A nanobody against a bacterial HTH hxlR-type protein

A methionine in a loop, with nanobody framework residues gathered around it, distinguished the binding site on this bacterial HTH hxlR-type domain-containing protein. Nearby helices and strands offered basic, polar and hydrophobic side chains. All structures and outcomes described here were computed, and none was measured.

The target sequence was: MTKEIDRNDRPCKDNCPCMDYCPLGSALRVVGGKWKIPILCALHQDGTTRYNELKRKISGITNTMLASSLKELEENGLIHREQYMEMPVRVEYTLTDICRDLMPILKQLADWGVQVHTSESPQAHTTE

The starting nanobody, numbered sequentially along its chain, was: EVQLVESGGGLVQAGGSLRLSCVASGIIDDFFLMAWYRQPPGNERDWVATIFDDETNYADSVKGRFTVSRDNAKNTLYLQMNSLEPEDTATYYCWDDDSEIWGQGTLVTVSS

Structure prediction before any mutation:
């Protein structure tokens, strides 16, 4: 049995994970890494946000990490960048409409993550 | 605390060149979004050039004559100014977006 032809046209059906291409895997790579989800959450919560404000909100992020994460998010169409040459200069970021559709999905994943963390808490289960 | 110190200003003849430096102290991270401004005598401070990561932008009046660059190992922002004109006479200031701080400025005088 040979694999079918166009991997870009063969979405994951009922058999996850897919052997060739997985839309879930692609989606997770788009938002993956340490910094991208915190960036998206900050923009979702605060709306349009300046570059230096994002940096201050995300503890421990360097300019290199923030800039590369923002570039990848922009290249994947999740955020929009505006640059202003006024006094003083600023760069601002905003979620795109497609990214706003993603945020409720991330919220559901976060809710599930809370359940996993709460179930593993030693104080909740092990001290009695 | 972050401080920015400009240097390299002075008197130069029209058509000449100068390189301005802006050295930062007290920074924790590399420079990323920085800009040069200038304030001609008796006028408001005007934008000259911006560097954001590796992306540069210039005011129309200096495009092709000025080049902004930075050296993060030295915490220094540069402005190479070529083909200077008397209209370029101003006090030049650097700005760092991360710290939101100005330098104290360096005077450039271009004589005819």
């Amino acid at each position: 049995m040979t694999k079918e032809i166009d991997r870009n046209d063969r979405p994951c059906k009922d058999n996850c994970p897919c052997m060739d291409y997985c839309p879930l895997g692609s989606a997770l790579r788009v938002v993956g890494g340490k910094w991208k989800i915190p960036i998206l959450c900050a923009l979702h919560q605060d709306g349009t946000t300046r570059y230096n404000e994002l940096k201050r909100k995300i503890s421990g992020i360097t300019n290199t990490m923030l800039a590369s994460s923002l570039k990848e998010l922009e290249e994947n169409g999740l955020i929009h960048r505006e640059q202003y040459m006024e006094m003083p200069v600023r760069v601002e970021y905003t979620l795109t409409d497609i990214c706003r559709d993603l945020m409720p999905i991330l919220k559901q994943l976060a809710d599930w993550g809370v359940q996993v963390h709460t179930s593993e808490s030693p104080q909740a289960h092990t001290t009695e | 605390e972050v401080q920015l110190v400009e240097s390299g200003g002075g008197l130069v003849q029209a058509g000449g060149s100068l390189r301005l430096s802006c050295v930062a102290s007290g920074i924790i991270d590399d420079f990323f979004l920085m800009a040069w401004y200038r304030q001609p005598p008796g006028n408001e401070r005007d934008w000259v050039a911006t560097i954001f990561d590796d992306e540069t932008n210039y005011a129309d009046s200096v495009k092709g004559r000025f080049t902004v660059s930075r050296d993060n190992a030295k915490n220094t922002l540069y402005l190479q100014m070529n083909s200077l004109e008397p209209e370029d006479t101003a006090t030049y200031y650097c700005w760092d977006d991360d710290s939101e701080i100005w330098g104290q400025g360096t005077l450039v005088t271009v004589s005819s």

That methionine was target M87. Each trial was compared with the incumbent, the best design up to that point.

The first trial changed W to I at position 95 and D to E at position 98, both in CDR3, and was disfavored by the calculation. The smaller isoleucine lost the tryptophan's contact with target P88. The longer acid paired with target R56 instead of K55, and binder D29 also lost contacts.

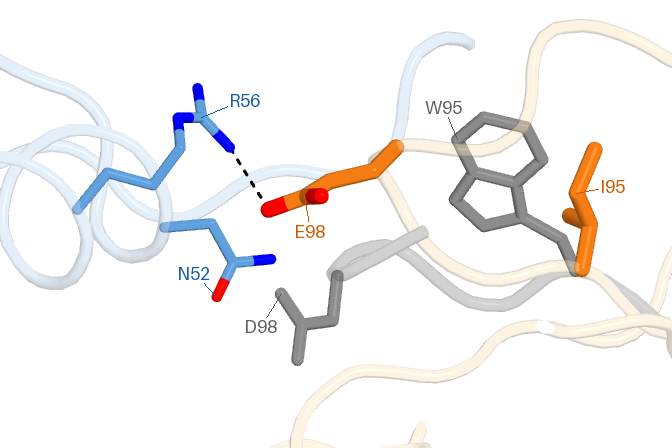
Positions 95 (W to I) and 98 (D to E) near target N52 and R56, with the old binder laid onto the new pose, old side chains gray, new ones orange and target residues blue. These views use one predicted model apiece and draw its polar contacts as dashes; a bond that most other predictions lack is treated as absent in the text.

Next came T to E at position 50 in CDR2 and D to E at position 97 in CDR3. The modelled interface deteriorated sharply, and the binder could not be placed reliably. Binder D97 had formed a salt bridge with target R50 and hydrogen bonds with N52, geometry that a longer acid might upset. The other glutamate probably suited the hydrophobic target M85 and V89 poorly.

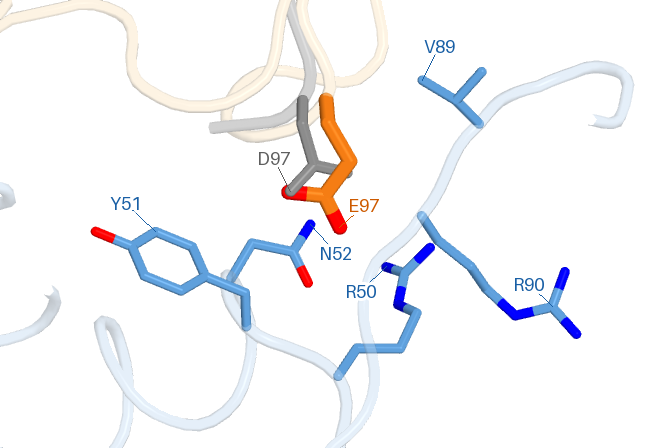
D to E at position 97, with target R50, N52 and V89.

The third trial combined F to Y at position 32 in CDR1, N to E at position 57 in CDR2 and D to E at position 97. It was expected to hurt. Binder F32 had rested against target Y51, N63 and A67, and binder N57 against M85, but the new binding mode was too uncertain to explain the result.

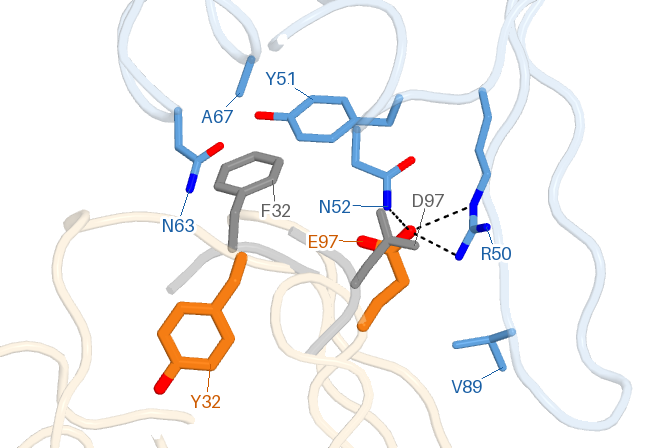
F to Y at position 32 and D to E at position 97, with target R50, Y51, N52 and A67.

Changing D to H at position 29 in CDR1, F to I at position 32 and T to V at position 50 improved the modelled interface. Isoleucine kept the phenylalanine's partners with less bulk. Valine, replacing a hydroxyl with a methyl, settled against target M85 and V89, which threonine had only grazed. These changes plausibly outweighed histidine's loss of the salt bridge to target K55. This design became the incumbent.

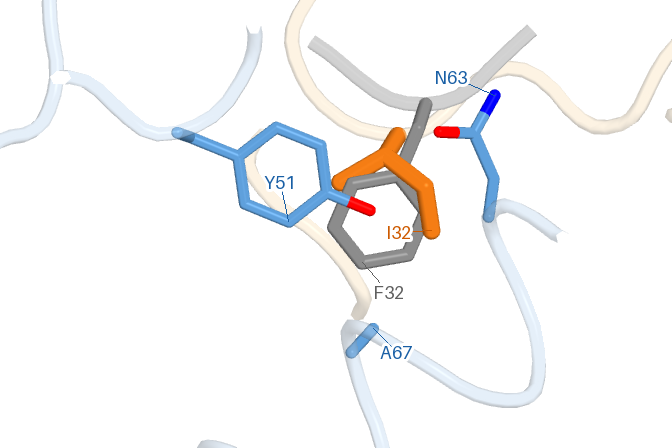
F to I at position 32, with target Y51, N63 and A67.

The fifth trial, H to D at position 29 and D to Y at position 30, was favored by the calculation. The restored aspartate recovered its salt bridge with target K55 and its hydrogen bond to the N63 backbone, the likeliest source of the gain. Tyrosine kept only its predecessor's backbone hydrogen bond to target N63. Both substitutions were carried forward.

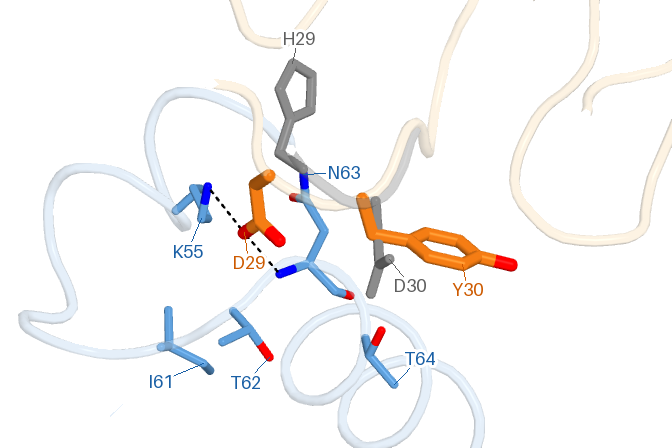
H to D at position 29 and D to Y at position 30, with target K55, N63 and T64.

D to E at position 29, paired with I to F at position 32, was computed to be strongly unfavorable. Despite its identical charge, glutamate held none of the aspartate's contacts with target K55, T62 and N63. Phenylalanine touched target N63 and A67 but lost Y51.

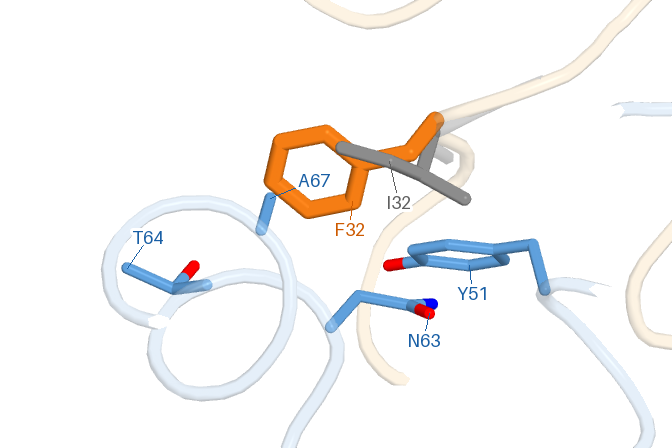
I to F at position 32, with target Y51, N63 and A67.

The seventh trial introduced L to I at position 33 in CDR1, D to T at position 53 in CDR2 and D to N at position 97. It was expected to reduce affinity greatly. Asparagine kept the hydrogen bonds to target N52 but, being neutral, lost the R50 salt bridge. Isoleucine gave up target V89 and R90 for Y51, while position 53 remained marginal.

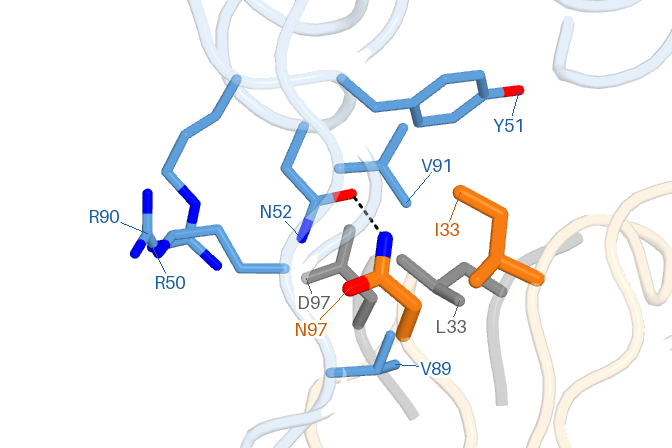
L to I at position 33 and D to N at position 97, with target R50, N52, V89 and V91.

Y to I at position 30 and M to A at position 34, both in CDR1, left the modelled interface about as favorable as before. Position 30 lost its hydrogen bond to target N63, and position 34 engaged the target in neither form. Gains and losses elsewhere apparently balanced, and the incumbent stayed.

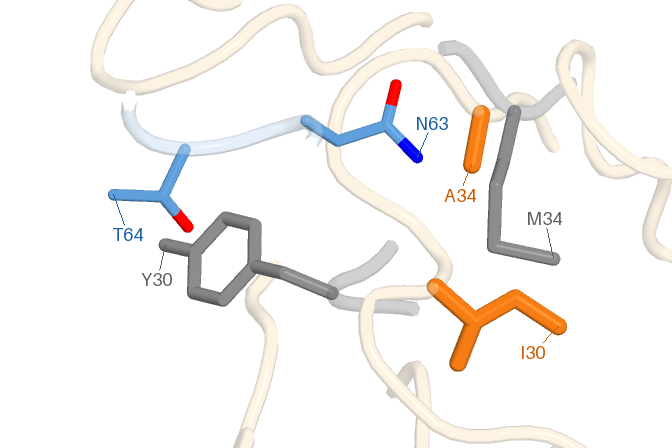
Y to I at position 30 and M to A at position 34, with target N63 and T64.

The ninth trial made D to Y at position 53, D to N at position 97 and E to A at position 100 in CDR3. The calculation strongly disfavored it. Tyrosine reached target A67 and K71, but the loss of two acids removed salt bridges to target R50 and R56. Extra packing apparently could not replace charge pairing on this basic patch.

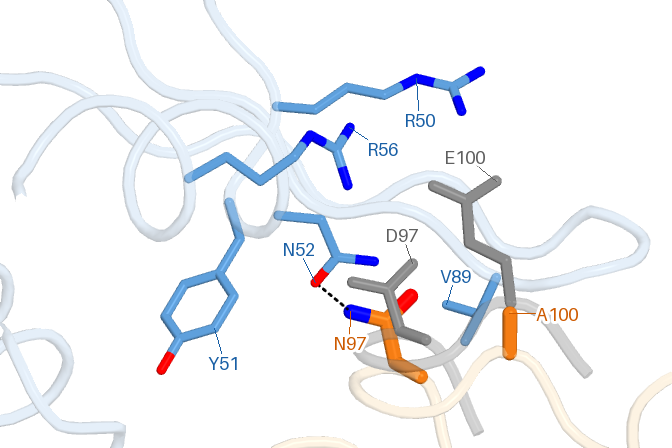
D to N at position 97 and E to A at position 100, with target R50, N52 and R56.

D to S at position 29 with V to T at position 50 was expected to hurt. Serine, short and uncharged, lost target K55 and only brushed N63. Threonine loosened the contact with target M85 and V89, consistent with a preference for a nonpolar group there.

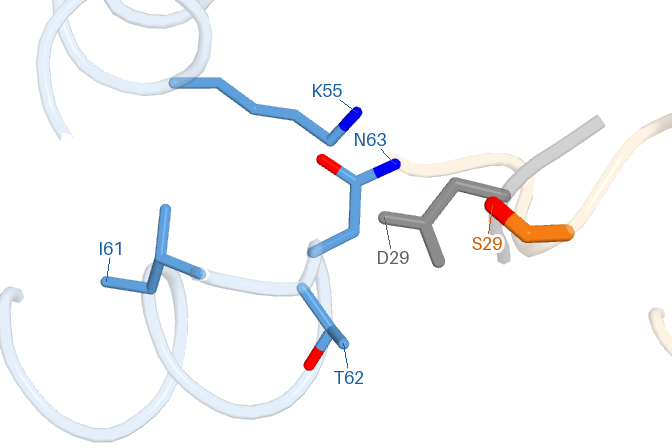
D to S at position 29, with target K55, T62 and N63.

With I to W at position 32 and D to R at position 53, the modelled interface deteriorated markedly. Tryptophan kept the isoleucine's partners and added target T64, so lost packing was not the evident cause. The arginine lay close to target R81, suggesting repulsion between like charges.

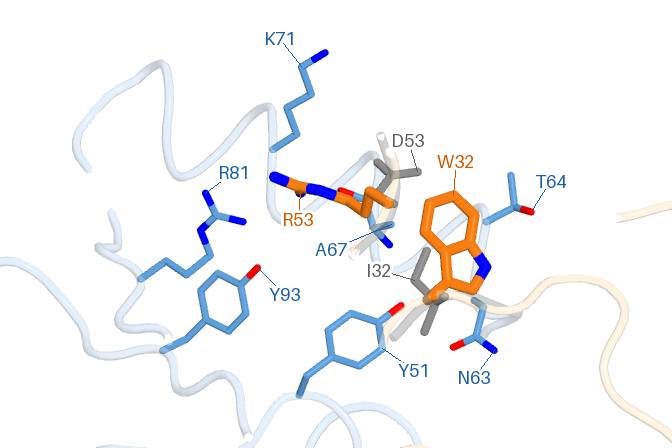
I to W at position 32 and D to R at position 53, with target Y51, A67 and R81.

The twelfth trial, I to L at position 32 and L to K at position 33, was computed to be very unfavorable. No dependable binding mode emerged. Binder L33 had lain against target V89, R90 and V91, a largely hydrophobic surface with a positive charge, and presumably a poor home for lysine.

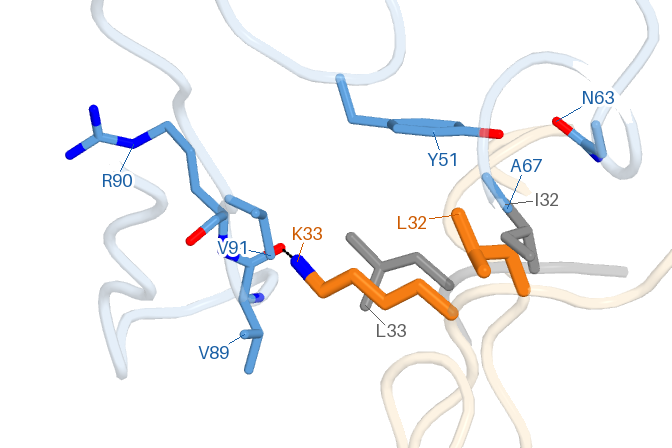
I to L at position 32 and L to K at position 33, with target Y51, V89, R90 and V91.

L to V at position 33 and F to R at position 52 in CDR2 were together expected to hurt severely. The binder's placement was again uncertain. Valine shortened a hydrophobic contact residue, while arginine replaced a ring that had covered target Y51, R81 and V91, possibly bringing like charges together.

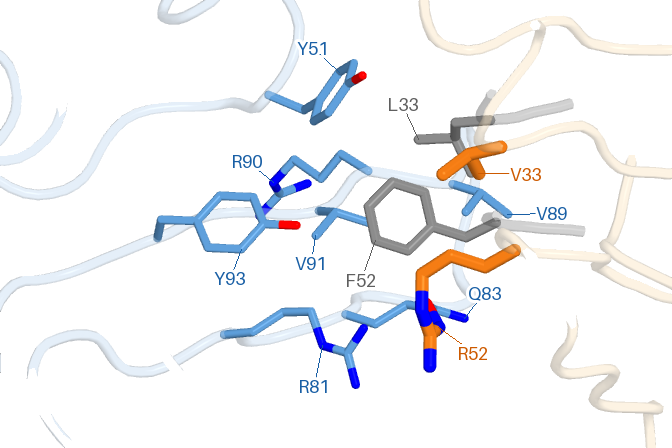
L to V at position 33 and F to R at position 52, with target Y51, R81 and V91.

The fourteenth trial changed F to M at position 31 and M to A at position 34, both in CDR1, and was expected to enhance affinity. Neither position made lasting contact with the target before or after, and the mixed shifts nearby did not explain the gain. An indirect effect on loop shape was possible. This design became the incumbent.

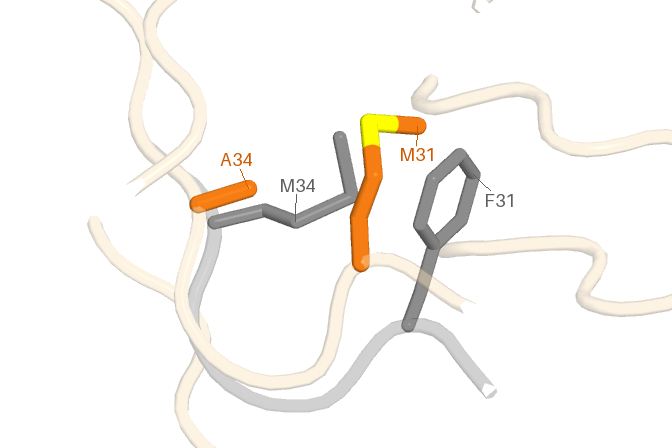
F to M at position 31 and M to A at position 34, with no target residue close enough to be drawn.

On this background, D to E at position 29 and I to F at position 32 were tried again, and the calculation disfavored them. Glutamate now kept the salt bridge to target K55 but lost the hydrogen bond to the N63 backbone, bonding to that residue in another way. Phenylalanine added target A67, while binder Y30 lost its hold on N63.

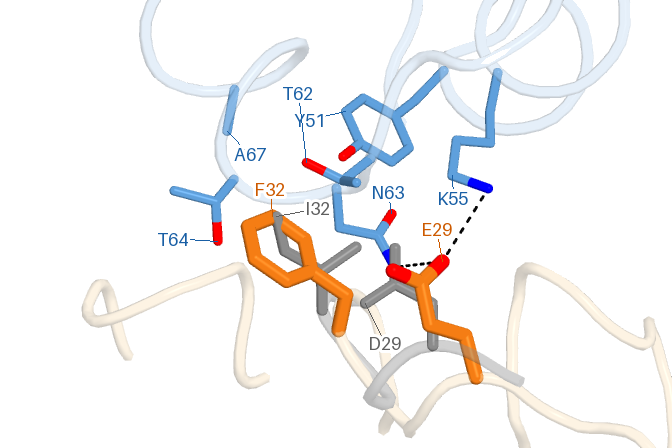
D to E at position 29 and I to F at position 32, with target Y51, K55, N63 and A67.

D to N at position 97 together with D to F at position 98 was expected to reduce affinity substantially. The salt bridges to target R50 and K55 both disappeared. Hydrogen bonds to target N52 survived and phenylalanine leaned against K55, but neutral contacts again seemed an inadequate replacement.

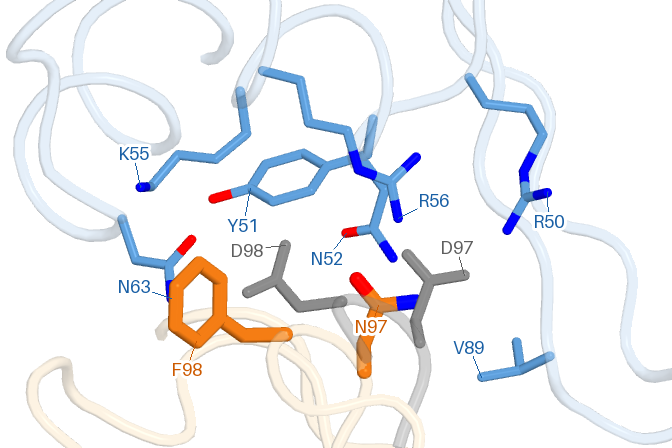
D to N at position 97 and D to F at position 98, with target R50, N52 and K55.

A to K at position 35 in CDR1 and D to G at position 98 made the modelled interface deteriorate steeply. Lysine gained a hydrogen bond to the backbone of target V89, which alanine had only skimmed. Glycine, however, lost the salt bridge to target K55 and the backbone hydrogen bond to R56, and may have loosened CDR3.

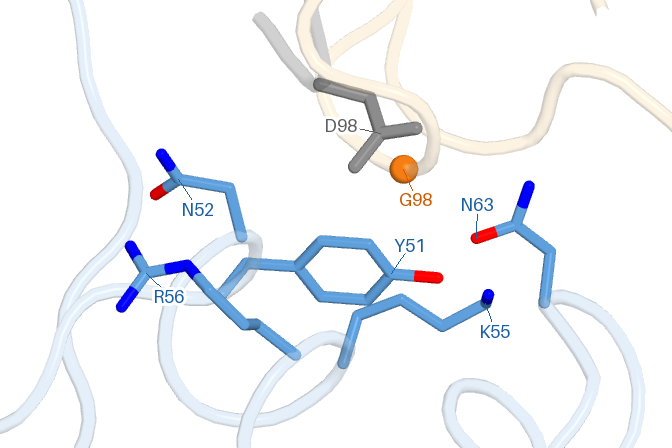
D to G at position 98, with target K55, R56 and N63.

The best design came from the fourteenth trial. It carried Y30, M31, I32, A34 and V50, had a confidently predicted interface, and was strongly favored over the start by the calculation.

Its sequence was: EVQLVESGGGLVQAGGSLRLSCVASGIIDYMILAAWYRQPPGNERDWVAVIFDDETNYADSVKGRFTVSRDNAKNTLYLQMNSLEPEDTATYYCWDDDSEIWGQGTLVTVSS

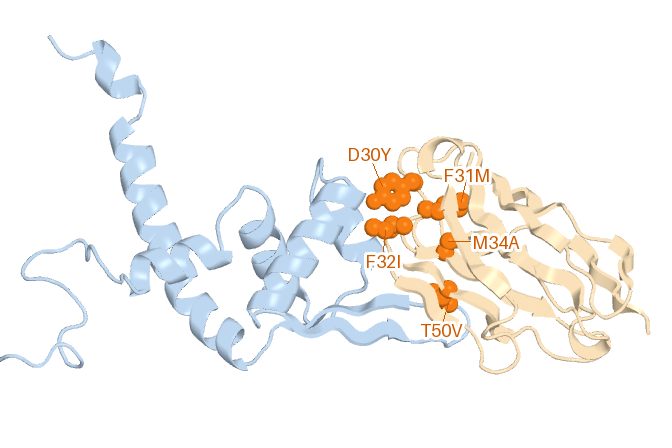
The final complex, with the target pale blue, the binder pale orange and side chains that differ from the start as orange spheres.

Because substitutions always came in groups, individual preferences remained inferences. The predictions favored acids facing the target's basic residues: binder D29 and D98 at K55, D97 at R50, and E100 at R50 and R56. Length seemed to matter alongside charge, since every trial placing glutamate at position 29, 97 or 98 was disfavored. Binder D53 and D54 also paired with target K71, and binder E55 with R81.

For packing, the predictions favored binder I32 against target Y51 and N63, L33 against V89 and V91, V50 against M85 and V89, and F52 against Y51 and R81. Binder W95 covered target P88, while the untested framework residues Y37, R45, W47 and W102 held the loop around target M87. The changes to avoid, by these predictions, were neutralizing the CDR3 acids, returning to an aromatic ring at position 32, and placing positive charges at positions 33, 35, 52 or 53.